Scientist: The target is the ascorbate-specific PTS system EIIA component from Eubacterium: MISNFLNESTIQLQLEAKNMEESIALAAKPLVENGSILEGYIDQMVNAVKELGPYIVIVPGFALAHGRPSENVIKQSMSMATFKTPVIFGHESNDPVTTVMVIASPDDGGHVDALASVSKLLLNEAFMTTLKNTNDVREIMRYFEEDGNE

The starting minibinder is: GFIRLIIPFIRGFSLFLILLKHIRILQIEDEEERKKKMKKYMKFAKKLQKKVKKIVKKLEEIAEEEEEEQ

Here is the predicted structure of the unmutated complex.
């Protein structure tokens, strides 16, 4: 259930980031602060994009940041940030990015359920429009409550 | 009718497979193999998304024709 991981404490809206690196760091910051991940996980995610290219920009405007399972992940967690000024990641067709979601799991199996839930939400045009424009986390949380029973 | 129910499933399944694939590639320990496979993945994902878009468009056209024949 996404609502177990994404709420007012892990969702940040309409932030400002100078670049891709800062956008990932800002999106992950609540997870460092609540002890779900160590700062090294942010470095893992940023370095993977620098090394491999912007593979995390999976649909127009949306990046799903994740790293390898490691000692930097304390518990399964998610966070999400939206950005007032679109951020360039370097993706040929999906740039610019206005939303970065972070997924962290201590093992390989934890990602599968999250990916299924995320893929459903990314296809919901009303959700994506709300996500891009809202300043109110409660408008986003509504989509998670209904999805939690599906 | 029924065709319009299939469209979300095709789009959702293809996106899920794309997400799963790049996560598996990230787990490859050998740096040079990981880079090589990620480049191939990026091309594959682009081609797959284009094919899915064309299939969905075709299915939408068929669904419209069925509704007009009703």

Colleague: All structures and binding effects here are computed estimates, untested by experiment.

Scientist: The first mutant changes binder Leu19 to Val and Ile23 to Phe. Leu19 touches target Ile58, Leu64 and Leu115, and Ile23 touches target His66, His111 and Leu115. Is this neutral for binding?

Colleague: No, it's predicted to be beneficial, and becomes the baseline. Both positions keep their partners, and Phe23 also reaches target Ile103. The larger ring may fill this patch better, though the mutations aren't separated.

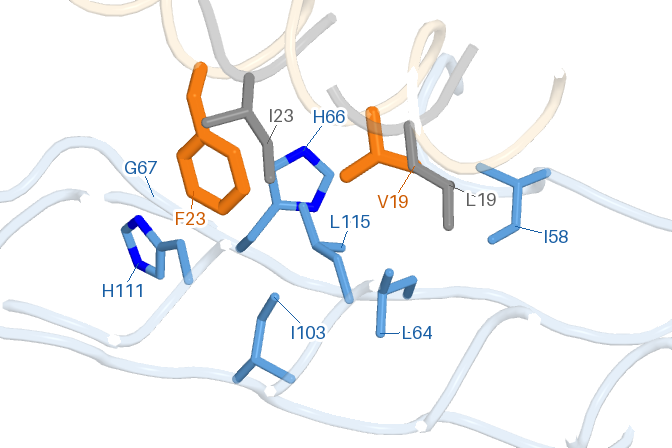
Binder Leu19 to Val and Ile23 to Phe near target Leu64, Ile103 and Leu115, with old side chains gray, new ones orange and target residues blue. Dashes in these pictures mark polar contacts in a single prediction; some don't hold up in repeat predictions, and the text doesn't count them.

Scientist: Next come Pro8 to Leu, Leu15 to Ile and Gln27 to Arg. On the target, Pro8 grazes Leu123, Leu15 meets Ile58, Val59 and Leu122, and Gln27 brushes Arg68, Pro69 and Asp108. Could this cost some grip?

Colleague: No, the predicted grip tightens, and all three carry forward. Leu8 stays marginal, Ile15 meets target Val59 and Ser119, and Arg27 forms a salt bridge with target Asp108. That charge pairing plausibly contributes, as might removing a helix-disrupting proline.

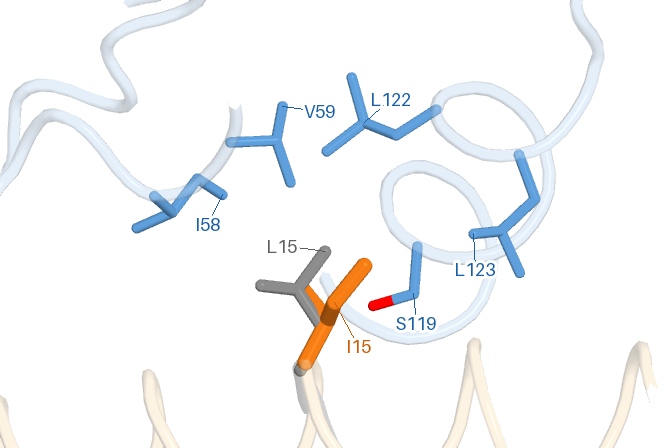
Binder Leu15 to Ile beside target Val59, Ser119 and Leu122.

Scientist: Are Arg11 to Lys, Leu20 to Met and Lys40 to Asp likely to be harmful? Arg11 rests on target Leu123, Leu20 on target Leu115, and Lys40 has no steady partner.

Colleague: Yes, likely harmful in the model, so the baseline stays. Met20 adds target Val112, but Lys11 only skims target Leu123, and binder Ile15 loses target Ser119. Thinner packing there may be responsible.

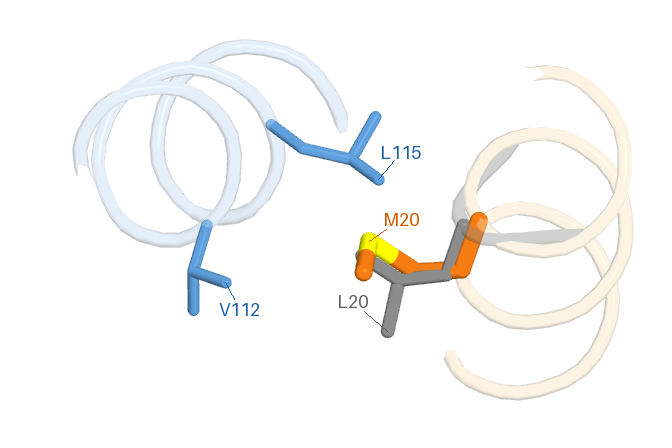
Binder Leu20 to Met beside target Val112 and Leu115.

Scientist: What should we expect from Arg27 to Glu, Ile28 to Glu and Glu29 to Leu? Arg27 pairs with target Asp108. In the binder's loop, Ile28 grazes target Arg68 and Glu29 has no stable contact.

Colleague: Greatly diminished predicted binding, with no reliable placement on the target. Glu27 would put negative charge beside target Asp108, though the loop mutations could also matter.

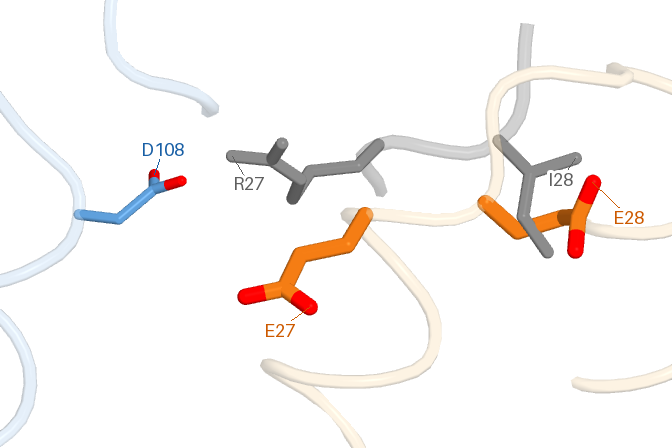
Binder Arg27 to Glu and Ile28 to Glu, with target Asp108.

Scientist: Take Phe16 to Tyr, Arg34 to Val and Lys35 to Pro. Phe16 covers target Val112, Leu115 and Ala116. Arg34 bridges to target Glu51 near target Arg68, and joins Lys35 against target Leu52. Better, worse or tie?

Colleague: Far worse, computationally, with no dependable binding arrangement. Proline could distort the binder's second helix, valine cannot form the salt bridge, and tyrosine brings a hydroxyl to a greasy patch.

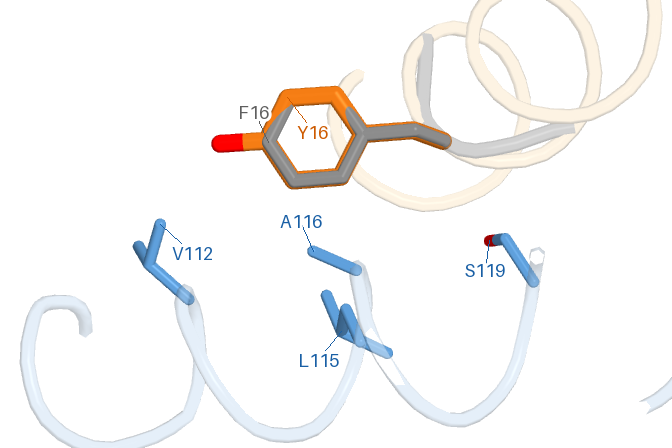
Binder Phe16 to Tyr near target Val112, Leu115 and Ala116.

Scientist: Is Arg11 to Lys with His22 to Gln neutral? Arg11 contacts target Leu123, and His22 lies against target Tyr55 and His66.

Colleague: Yes, about neutral as predicted, so neither is kept. Both hold their contacts, and Gln22 adds hydrogen bonds to target His66 and the target's Tyr55 backbone. The contacts don't explain why no gain follows.

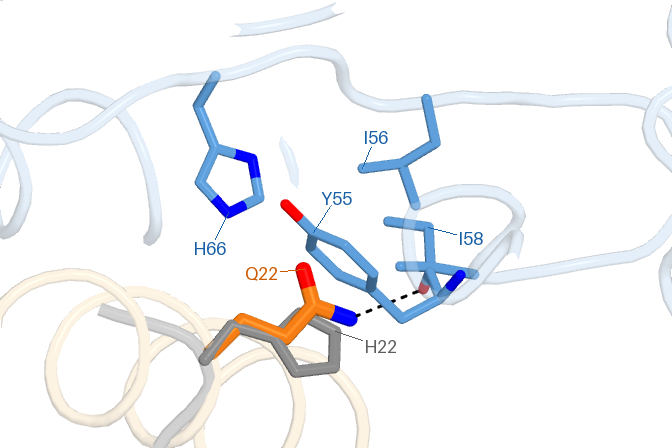
Binder His22 to Gln beside target Tyr55 and His66.

Scientist: Could Arg11 to Phe, Ile28 to Leu and Glu29 to Ile cost grip? Arg11 leans on target Leu123, Ile28 brushes target Arg68, and Glu29 has no regular partner.

Colleague: Yes, the modeled grip loosens drastically, and the binder's position becomes uncertain. Replacing charges with greasy side chains may be unfavorable at these probably exposed sites.

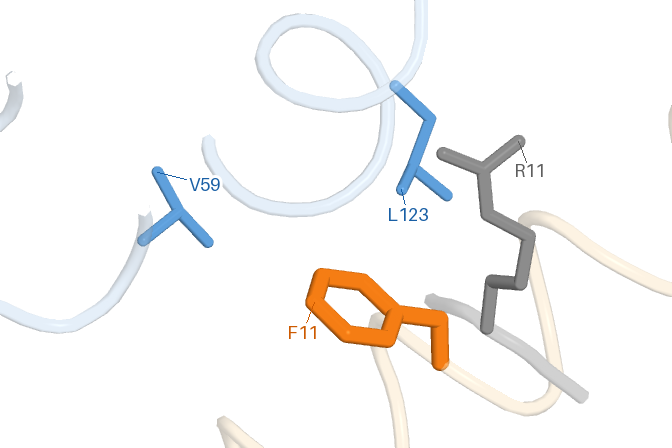
Binder Arg11 to Phe, overlaid on the baseline's pose, near target Val59 and Leu123.

Scientist: Are Arg27 to Asp, Arg34 to Tyr and Lys35 to Arg likely to hurt? The arginines pair with target Asp108 and Glu51 respectively, and Lys35 touches target Leu52.

Colleague: Yes, severely, according to the prediction, which yields no trustworthy complex. Losing both salt bridges and facing target Asp108 with another acid is a plausible cause.

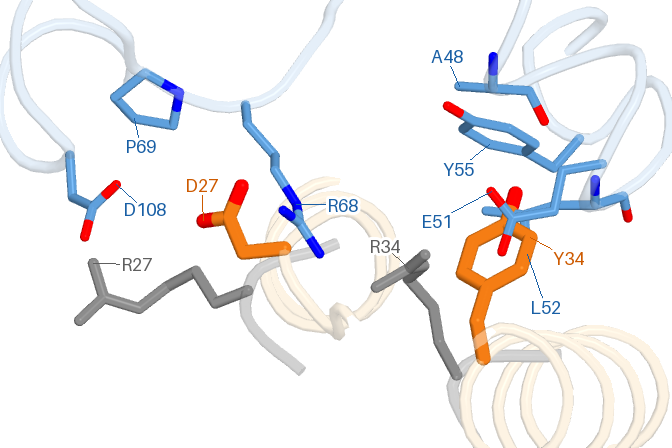
Binder Arg27 to Asp and Arg34 to Tyr, overlaid on the baseline's pose, near target Glu51, Arg68 and Asp108.

Scientist: What is the expected outcome of Leu20 to Met, Leu26 to Tyr and Met38 to Leu? On the target, Leu20 meets Leu115, Leu26 meets Gly67, and Met38 meets Leu52 and Tyr55.

Colleague: Much weaker predicted binding, without a credible docking position. Tyrosine may be too bulky against the target's loop, or branched leucine may fit less well than flexible methionine at 38.

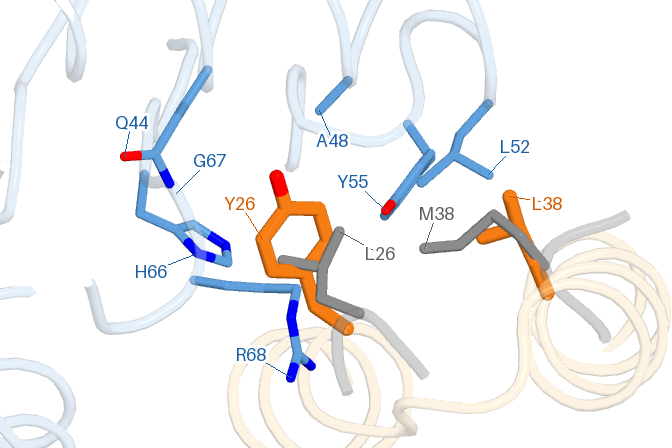
Binder Leu26 to Tyr and Met38 to Leu near target Leu52, Tyr55 and Gly67.

Scientist: How would you tag Arg27 to Met, Met38 to Leu and Met42 to Arg? Arg27 pairs with target Asp108, both methionines touch target Tyr55, and Met38 also touches target Leu52.

Colleague: Far worse in the model, which can't place it reliably. Met27 cannot make the salt bridge, and the other mutations may disturb hydrophobic packing around target Tyr55.

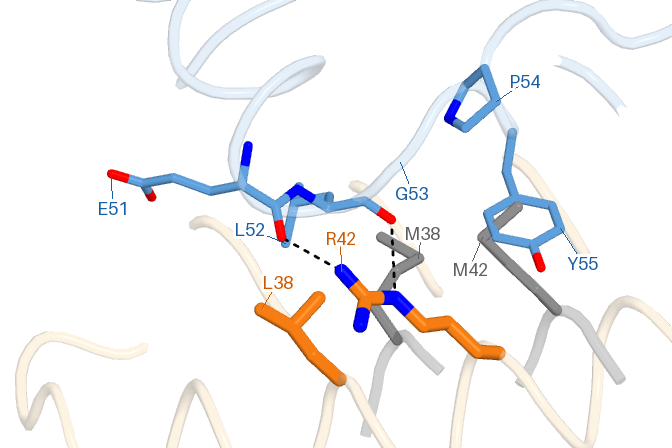
Binder Met38 to Leu and Met42 to Arg near target Leu52 and Tyr55.

Scientist: Ile15 sits against target Val59 and Ser119. Is Ile15 to Val alone neutral?

Colleague: No, it's predicted to be detrimental, so isoleucine stays. Val15 only grazes target Ile58, Val59, Ser119 and Leu122. One carbon shorter, it seems too small to pack firmly.

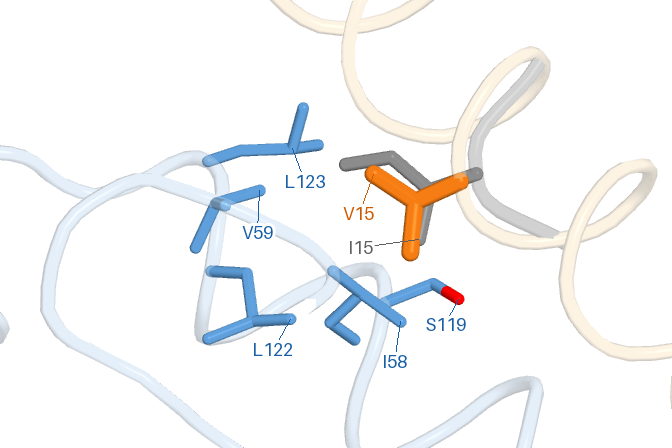
Binder Ile15 to Val among target Ile58, Val59, Ser119 and Leu122.

Scientist: Could Ile18 to Leu, Val19 to Leu and Leu20 to Met cost grip? Ile18 lacks a steady contact, Val19 meets target Ile58, Leu64 and Leu115, and Leu20 meets target Leu115.

Colleague: No, the computed grip tightens, making this the baseline. Leu18 still has no partner, Leu19 keeps the same ones, and Met20 shifts to target Val112. Binder Phe23 trades target Ile103 for Leu64, and binder Arg34 loses its salt bridge. Better packing or helix stability may compensate, since leucine favors helices more than valine or isoleucine does. Evidently valine at 19 isn't required.

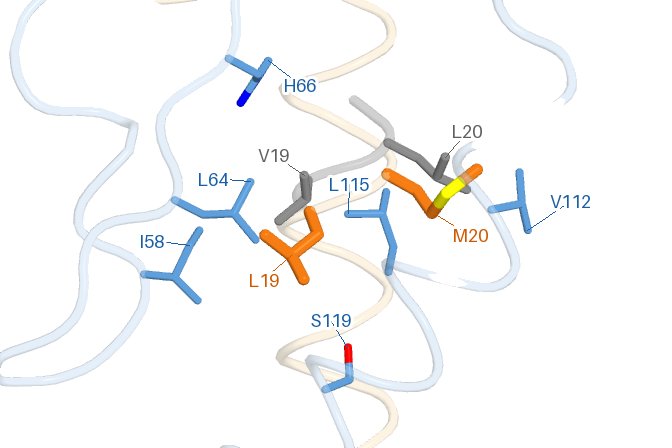
Binder Val19 to Leu and Leu20 to Met near target Ile58, Leu64, Val112 and Leu115.

Scientist: His22 still touches target Tyr55 and His66. Is His22 to Gln alone likely to be harmful?

Colleague: No, it's predicted to help, and it joins the baseline. Gln22 hydrogen-bonds to target His66 and the target's Tyr55 backbone, while binder Leu18 reaches target Ile58. The amide, both donor and acceptor, seems to suit this site, though the earlier tie suggests its benefit depends on context.

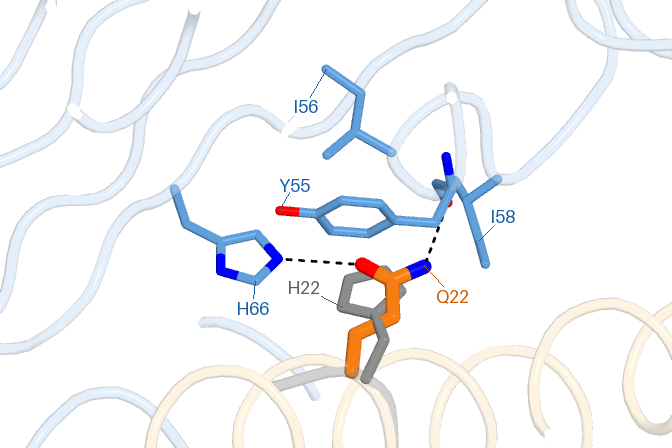
Binder His22 to Gln with target Tyr55, Ile58 and His66.

Scientist: Glu29 now brushes target Arg68. What do you expect from Glu29 to Asp?

Colleague: Probably unchanged binding in the model, so Glu29 stays. Asp29 forms a salt bridge with target Arg68, but an exposed ion pair may gain little over contact with water.

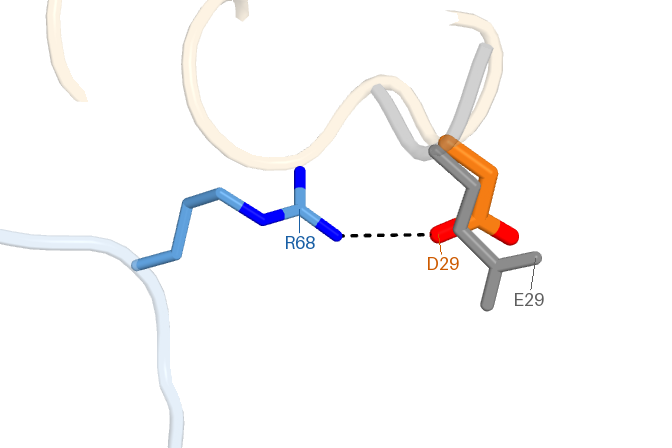
Binder Glu29 to Asp beside target Arg68.

Scientist: Now combine Glu29 to Asp with Lys37 to Ala and Glu64 to Ala. Glu29 skims target Arg68, and the others have no steady partners. Better, worse or tie?

Colleague: A predicted tie, leaving the baseline in place. The same salt bridge appears, and the alanines presumably lie too far from the target to matter.

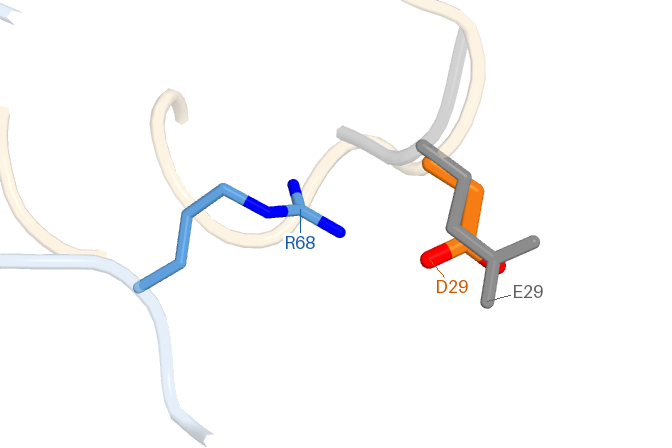
Binder Glu29 to Asp, from the triple mutant, with target Arg68.

Scientist: Binder Glu68 makes no lasting target contact. Is Glu68 to Ala neutral?

Colleague: Yes, it's predicted to be neutral, and isn't kept. The alanine also sits away from the interface, near the binder's end.

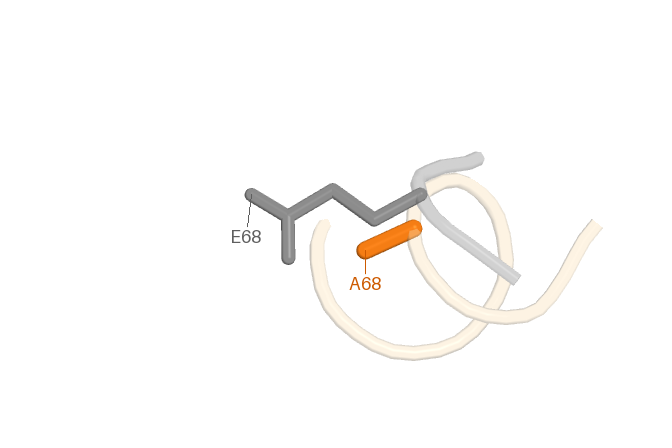
Binder Glu68 to Ala, with no target residue close enough to draw.

Scientist: Could Gln22 to Glu, Leu26 to Met and Met42 to Leu cost grip? All three touch target Tyr55. Gln22 hydrogen-bonds to its backbone and target His66, while Leu26 also meets target His66 and Gly67 and makes a backbone hydrogen bond with target Arg68.

Colleague: Yes, the predicted grip loosens, so the baseline stands. Glu22 keeps the bond to target His66 but loses the backbone one, probably because a carboxylate cannot donate. Met26 keeps only target Arg68, while Leu42 still touches target Tyr55. The losses at 22 and 26 could both contribute.

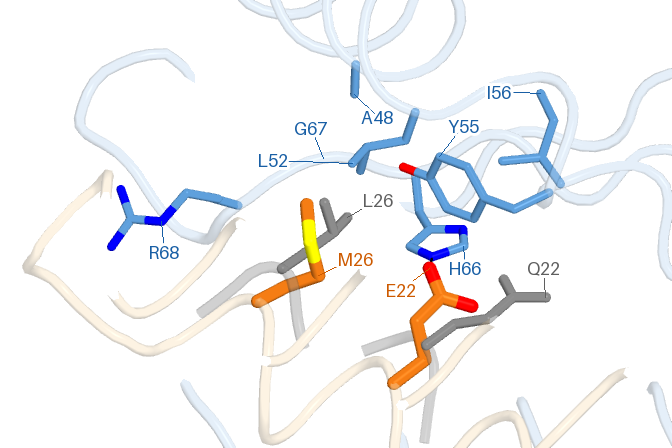
Binder Gln22 to Glu and Leu26 to Met near target Tyr55, His66 and Arg68.

Scientist: Arg11 rests against target Leu123. Is Arg11 to Lys alone likely to hurt?

Colleague: No, it's predicted to be neutral, and arginine stays. Lys11 keeps the contact, presumably because either side chain offers a long hydrocarbon stem.

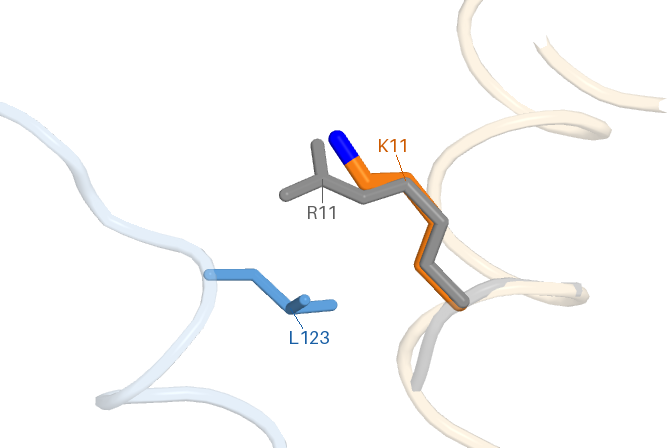
Binder Arg11 to Lys beside target Leu123.

Scientist: Which design is best overall?

Colleague: The baseline established by His22 to Gln, predicted to bind far better than the start. It also carries Pro8 to Leu, Leu15 to Ile, Ile18 to Leu, Leu20 to Met, Ile23 to Phe and Gln27 to Arg: GFIRLIILFIRGFSIFLLLMKQFRILRIEDEEERKKKMKKYMKFAKKLQKKVKKIVKKLEEIAEEEEEEQ

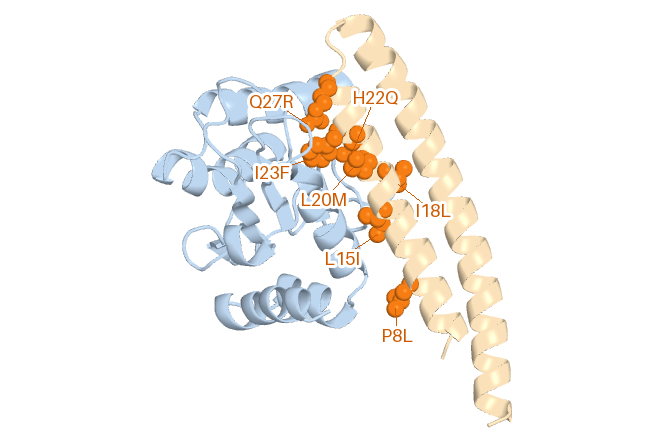
The final complex, with the target pale blue, the binder pale orange and side chains differing from the start as orange spheres.

Scientist: So what does this target want from a binder?

Colleague: The predictions favor a hydrophobic helix face, with binder Ile15, Phe16, Leu19, Met20 and Phe23 covering the target's surface around Val59, Leu64, Val112 and Leu115. Beside it, they favor an amide at binder 22 for target Tyr55 and His66, and a positive charge at 27 for target Asp108. Binder Leu26, Met38 and Met42 surround target Tyr55, and position 11 accepts arginine or lysine.

They disfavor shrinking binder Ile15. With less certainty, because these mutations come in groups, they also disfavor acids at binder 22 or 27, a bulky ring at 26, leucine at 38, proline at 35 and a greasy residue at 29.